# Nanobody design against a Pseudomonas phage tail assembly chaperone-like domain-containing protein

Target sequence: MFAKWIEEDGRFAFELTDNGGIEISDDEHAALFEPHQMVKIIGRGVDGRPELQDPPQPTADELAAIERTWRDNQLSLTDGVVTRHRDELEDGSETTLTATQYAELQTYRRVLRGWPESGEFPLKEHRPVAPSWLAIQSQ

Starting nanobody, numbered sequentially along the chain: QVQLVESGGGLVQPGGSLRLSCAASRSLSDFAMVGWYRQAPGKERESVASHVAGGKIFYADSVKGRFTISRDNAKNTVYLQMNSLKPEDTAVYYCTTLRYGYIELSWGQGTQVTVSS

All structures and outcomes here come from computational prediction, with no laboratory measurement behind them.

## 1. p.Leu98Gln

Leu98, in the nanobody's CDR3, only grazes target Pro58 and Ile66. With glutamine there, the candidate ranks far lower and is dropped. No reliable bound structure emerges, possibly because a polar amide suits these nonpolar neighbours poorly.

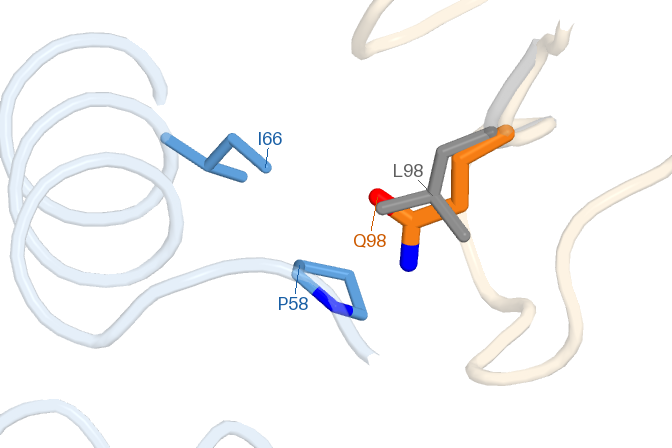
p.Leu98Gln overlaid on the baseline near target Pro58 and Ile66, with the old side chain gray, the new one orange and target residues blue. Throughout, dashed lines are the polar contacts of just the one model drawn; the text goes by what most predictions agree on, which may be fewer bonds.

## 2. p.Phe58Leu

Phe58 in CDR2 rests against target Asp61, Glu62 and Ala65. Computed binding goes up, and this candidate becomes the baseline.

Leucine keeps the Asp61 and Glu62 contacts. Nanobody Tyr37 and Ser47 gain hydrogen bonds to target Glu62, while Tyr37 and Arg45 lose contact with target Pro56. The smaller side chain may let the framework settle around Glu62.

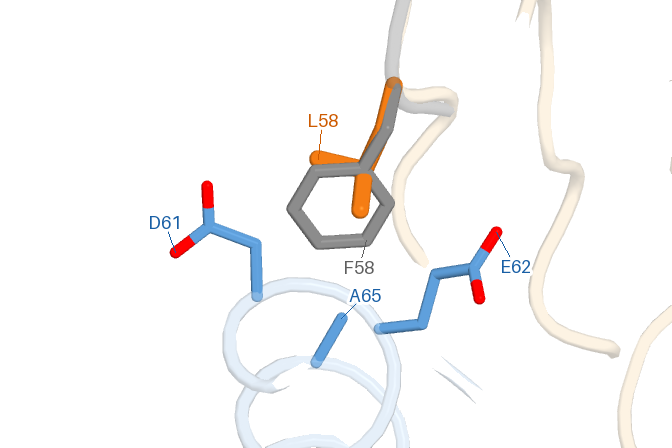
p.Phe58Leu beside target Asp61, Glu62 and Ala65.

## 3. p.Leu58Asn + p.Leu105Met

Leu58 contacts target Asp61 and Glu62. Leu105 in CDR3 lies against target Gln57 and Pro58 and forms a backbone hydrogen bond with Pro56. The pair is expected to hurt badly, so the baseline stays. The complex cannot be modelled with confidence, and either mutation could be responsible.

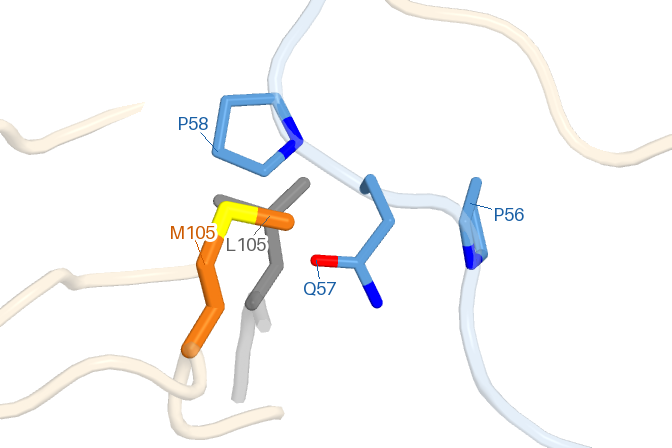
p.Leu105Met beside target Pro56, Gln57 and Pro58.

## 4. p.Leu98Val + p.Ile103Ala

In the baseline's CDR3, Leu98 sits against target Pro58, and Ile103 brushes Gln57 and Pro58. The ranking hardly moves, and neither mutation is kept.

Val98 meets target Ile66 instead, Ala103 stays peripheral, and nanobody Leu105 loses its backbone hydrogen bond. One nonpolar contact may be compensating for another.

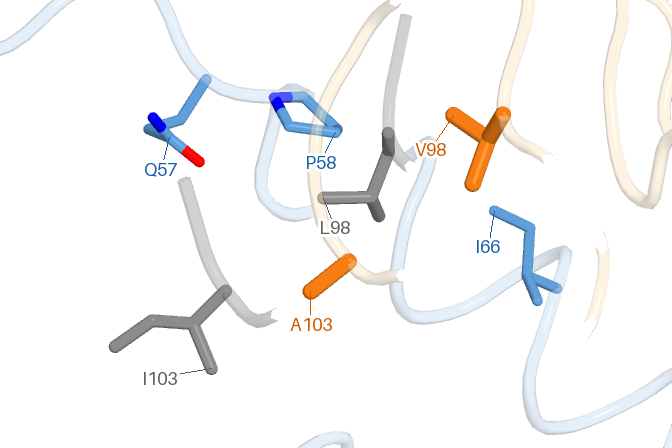
p.Leu98Val + p.Ile103Ala near target Gln57, Pro58 and Ile66.

## 5. p.Gly55Tyr + p.Leu58Met

In CDR2, Gly55 skims target Thr69, while Leu58 contacts Asp61 and Glu62. Computed binding goes down, and the candidate is set aside.

Both new side chains reach target Ala65, but nanobody Met33 loses target Pro58 and Ile66, and nanobody Val52 loses target Thr69. The added bulk may displace existing packing.

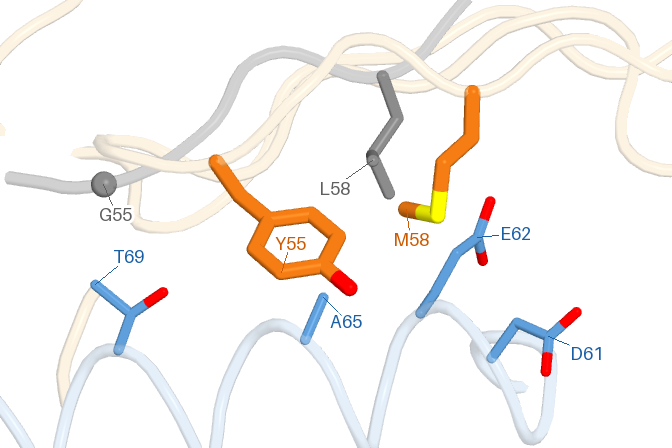
p.Gly55Tyr + p.Leu58Met near target Asp61, Glu62, Ala65 and Thr69.

## 6. p.Ala32Val

Ala32 in CDR1 has no consistent contact with the target. Predicted binding is essentially unchanged, so alanine stays. Valine reaches target Ile66, but nanobody Leu98 loses target Pro58, which may cancel the gain.

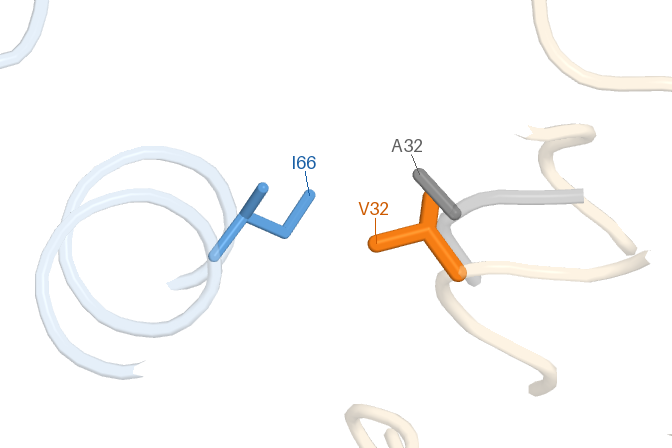
p.Ala32Val next to target Ile66.

## 7. p.Leu58Arg

Leu58 lies against the target's acidic Asp61 and Glu62. Arginine is predicted to impair binding severely and is not adopted.

No dependable complex results, despite the complementary charge. The site probably favors compact nonpolar packing against these residues' carbon atoms over a long, charged side chain.

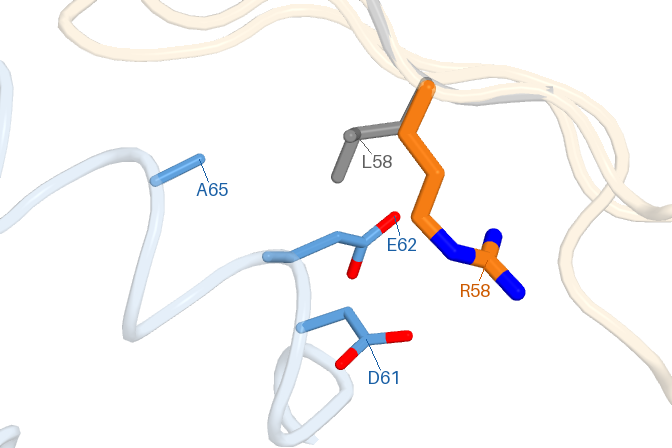
p.Leu58Arg overlaid on the baseline near target Asp61, Glu62 and Ala65.

## 8. p.Ile103Val

Ile103 makes only glancing contact with target Gln57 and Pro58. The candidate ranks level with the baseline, which stands. Valine is equally marginal, so the missing methyl group apparently contributes little.

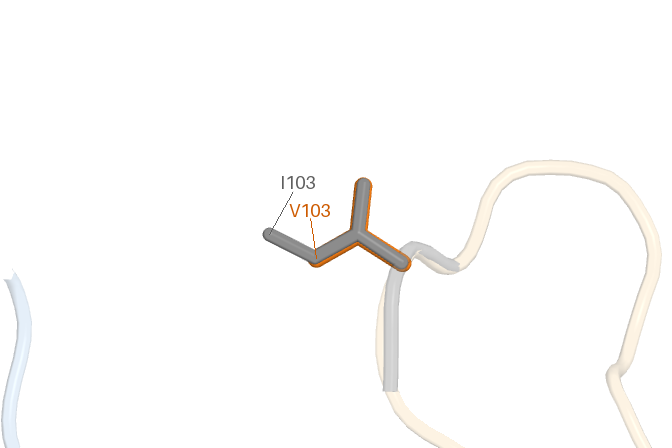
p.Ile103Val, with no target residue close enough to be drawn.

## 9. p.Tyr100Trp + p.Leu105Phe

In CDR3, Tyr100 touches target Gln139, and Leu105 contacts Gln57 and Pro58 while bonding to the backbone of Pro56. Together the mutations are expected to help, and both enter the baseline.

Trp100 meets target Thr69. Phe105 gives up the hydrogen bond but lies along Pro56, Gln57 and Pro58, and nanobody Tyr37 and Arg45 regain target Pro56. Aromatic rings stack well against proline, a plausible benefit, though neither mutation is tested alone.

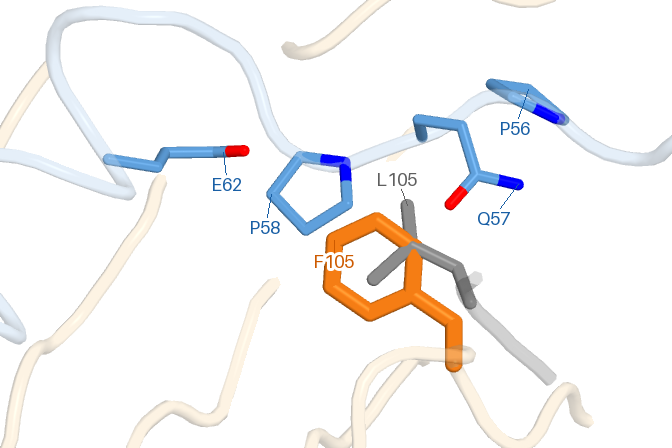
p.Leu105Phe beside target Pro56, Gln57, Pro58 and Glu62.

## 10. p.Ser50Lys

Ser50 in CDR2 sits against target Glu62 and hydrogen-bonds to it. Computed binding falls sharply with lysine, so serine remains.

The prediction finds no convincing bound arrangement. Lysine could pair with glutamate in principle, but is probably too long for the space the small hydroxyl fills.

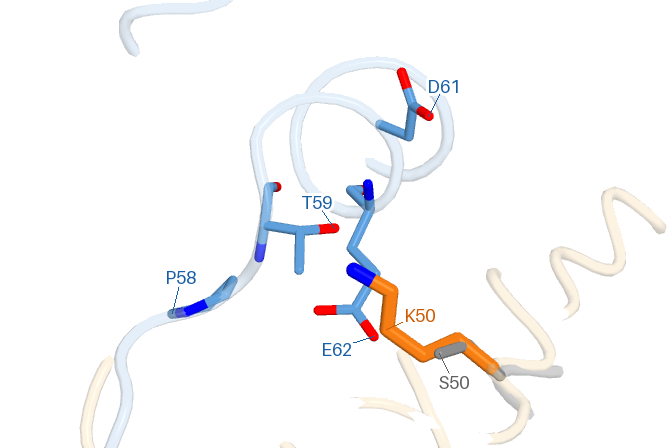
p.Ser50Lys overlaid on the baseline near target Pro58, Thr59, Asp61 and Glu62.

## 11. p.Val52Glu + p.Leu98Phe + p.Ile103Phe

Val52 in CDR2 covers target Ala65 and Ile66. Leu98 grazes target Pro58 and Ile66, and Ile103 brushes Gln57 and Pro58. This combination ranks far lower and is discarded.

Its placement on the target is uncertain. A charge on a nonpolar patch could explain the result, as could crowding by either ring.

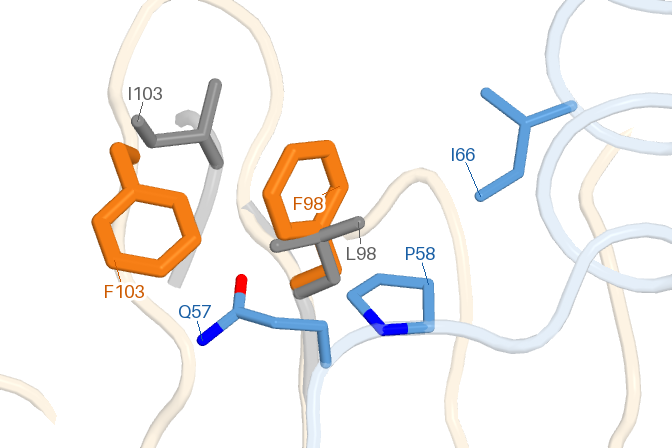
p.Leu98Phe + p.Ile103Phe overlaid on the baseline near target Gln57, Pro58 and Ile66.

## 12. p.Ala53Ser + p.Trp100Tyr + p.Ile103Val

The backbone of Ala53 in CDR2 hydrogen-bonds to target Thr69, which Trp100 also touches. Ile103 skims target Gln57 and Pro58. Computed binding holds steady, as does the baseline.

Ser53 lacks the hydrogen bond, Tyr100 returns to target Gln139, and Val103 remains marginal. Neither the bond nor the tryptophan appears essential.

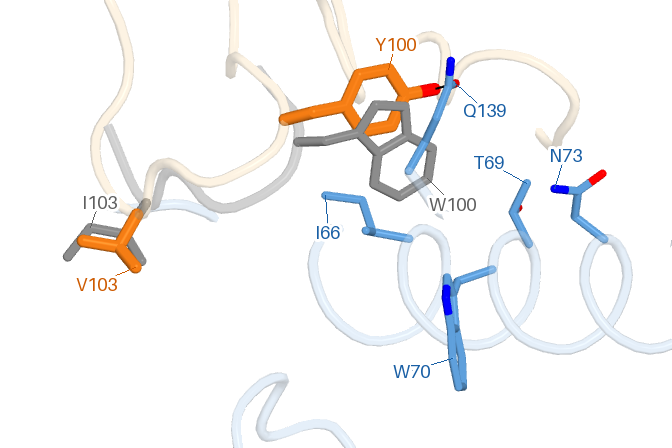
p.Trp100Tyr + p.Ile103Val, with target Ile66, Thr69, Trp70 and Gln139.

## 13. p.Trp100Phe + p.Ile103Ser

Trp100 rests on target Thr69, and Ile103 is just within reach of Gln57 and Pro58. The pair is expected to make little difference and is not carried forward.

Phe100 contacts target Gln139, and Ser103 stays at the edge. Position 100 seems to accept different aromatic rings, hinting that Phe105 matters more to candidate 9's gain.

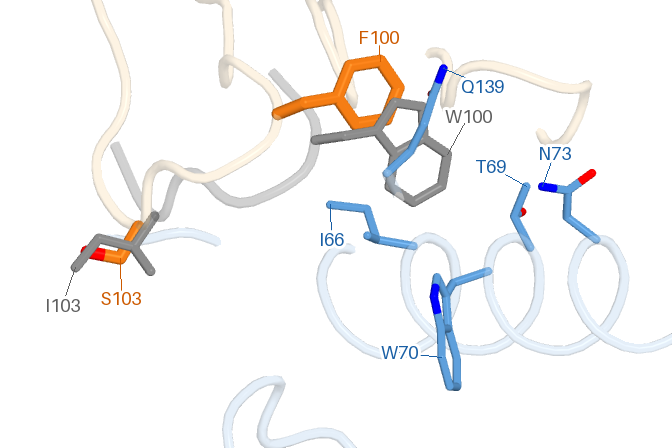
p.Trp100Phe + p.Ile103Ser, with target Ile66, Thr69, Trp70 and Gln139.

## 14. p.Met33Lys + p.Leu98Ile + p.Tyr102Leu

Met33 in CDR1 leans on target Glu62. In CDR3, Leu98 lightly touches target Pro58 and Ile66, and Tyr102 grazes Lys124. The set is predicted to impair binding greatly, leaving the baseline in place.

No trustworthy complex is obtained. Burying lysine's charge at position 33 is one possible cause, but the three effects cannot be separated.

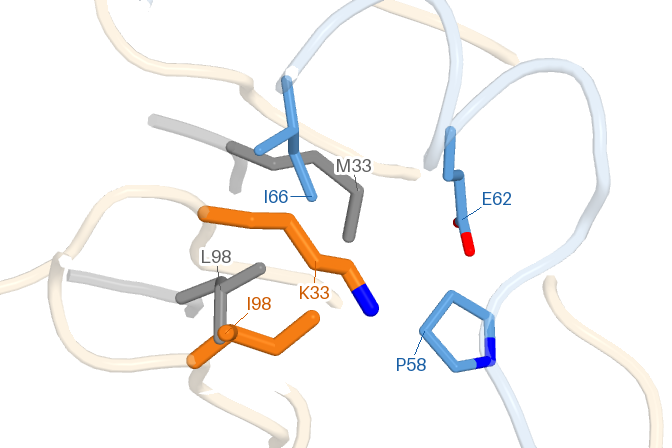
p.Met33Lys + p.Leu98Ile near target Pro58, Glu62 and Ile66.

## 15. p.Gly54Ser + p.Leu58Asn + p.Trp100Tyr

Gly54 in CDR2 skims target Thr69, Leu58 contacts Asp61 and Glu62, and Trp100 touches Thr69. The candidate ranks much lower and is dropped.

The binding geometry is unresolved. Tyr100 is tolerated in candidate 12, whereas Asn58 also appears in candidate 3, making asparagine the leading suspect without clearing Ser54.

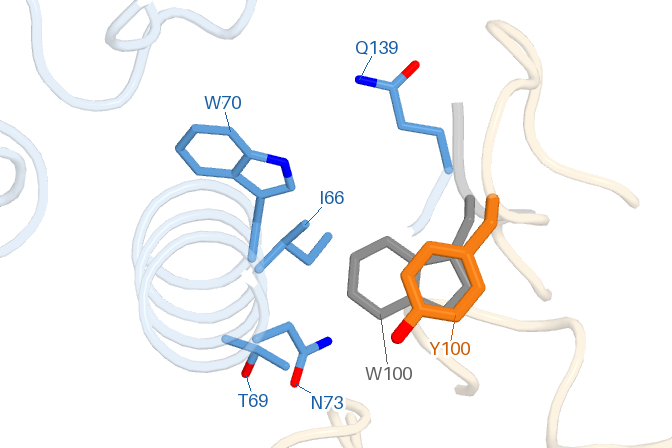
p.Trp100Tyr overlaid on the baseline near target Ile66, Thr69, Trp70 and Gln139.

## 16. p.Arg99Glu + p.Gly101Tyr + p.Ile103Met

Within CDR3, Arg99 has no stable target contact, Gly101 grazes target Lys124, and Ile103 brushes Gln57 and Pro58. Computed binding goes up, and all three join the baseline.

Tyr101 hydrogen-bonds through its backbone to target Lys124, and Met103 lies against Ile66 and Lys124. Nanobody Leu98 and Trp100 gain contact with target Pro58 and Ile66, respectively, while Glu99 still has no stable partner. Closer engagement of the whole loop probably helps, but no single mutation can be credited.

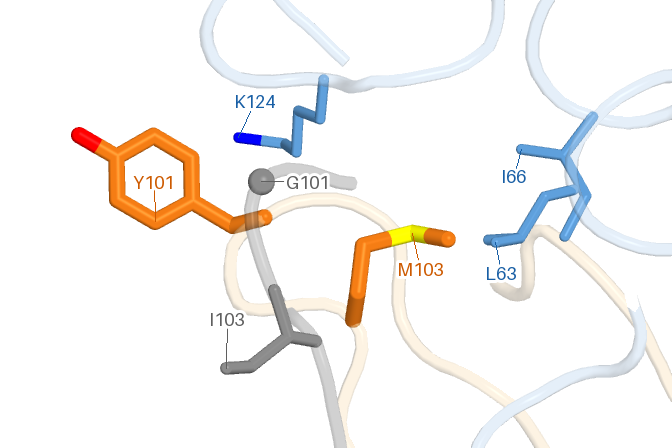
p.Gly101Tyr + p.Ile103Met near target Leu63, Ile66 and Lys124.

## Final design and what the target favors

Candidate 16 is the best overall, carrying p.Phe58Leu + p.Arg99Glu + p.Tyr100Trp + p.Gly101Tyr + p.Ile103Met + p.Leu105Phe. It ranks far higher than the starting nanobody, with moderate confidence in the modelled interface.

Final sequence: QVQLVESGGGLVQPGGSLRLSCAASRSLSDFAMVGWYRQAPGKERESVASHVAGGKILYADSVKGRFTISRDNAKNTVYLQMNSLKPEDTAVYYCTTLEWYYMEFSWGQGTQVTVSS

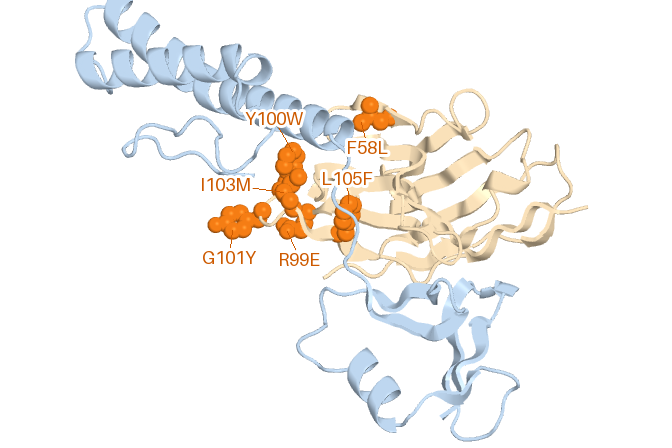
The final complex, with the target pale blue, the nanobody pale orange and side chains that differ from the start as orange spheres.

The predictions favor a nanobody that covers the target's Pro56 to Pro58 loop and the adjoining helix from Asp61 to Thr69. Along the loop, they favor nonpolar surfaces from nanobody Phe105, Trp107 and Leu98. Target Glu62 takes hydrogen bonds from nanobody Tyr37, Ser47 and Ser50, with compact Leu58 alongside.

Around target Ile66, the favored partners are hydrophobic: nanobody Met33, Val52, Met103 and an aromatic residue at 100. Position 103 tolerates smaller residues, though the best design uses methionine to reach target Lys124 as well.

The predictions argue against lysine at nanobody position 50, arginine at 58 and glutamine at 98. Asparagine at 58, added bulk at 55 and charges at 33 or 52 are also suspect, but only from combined mutations. Near this target's acidic residues, fit appears to matter more than opposite charge.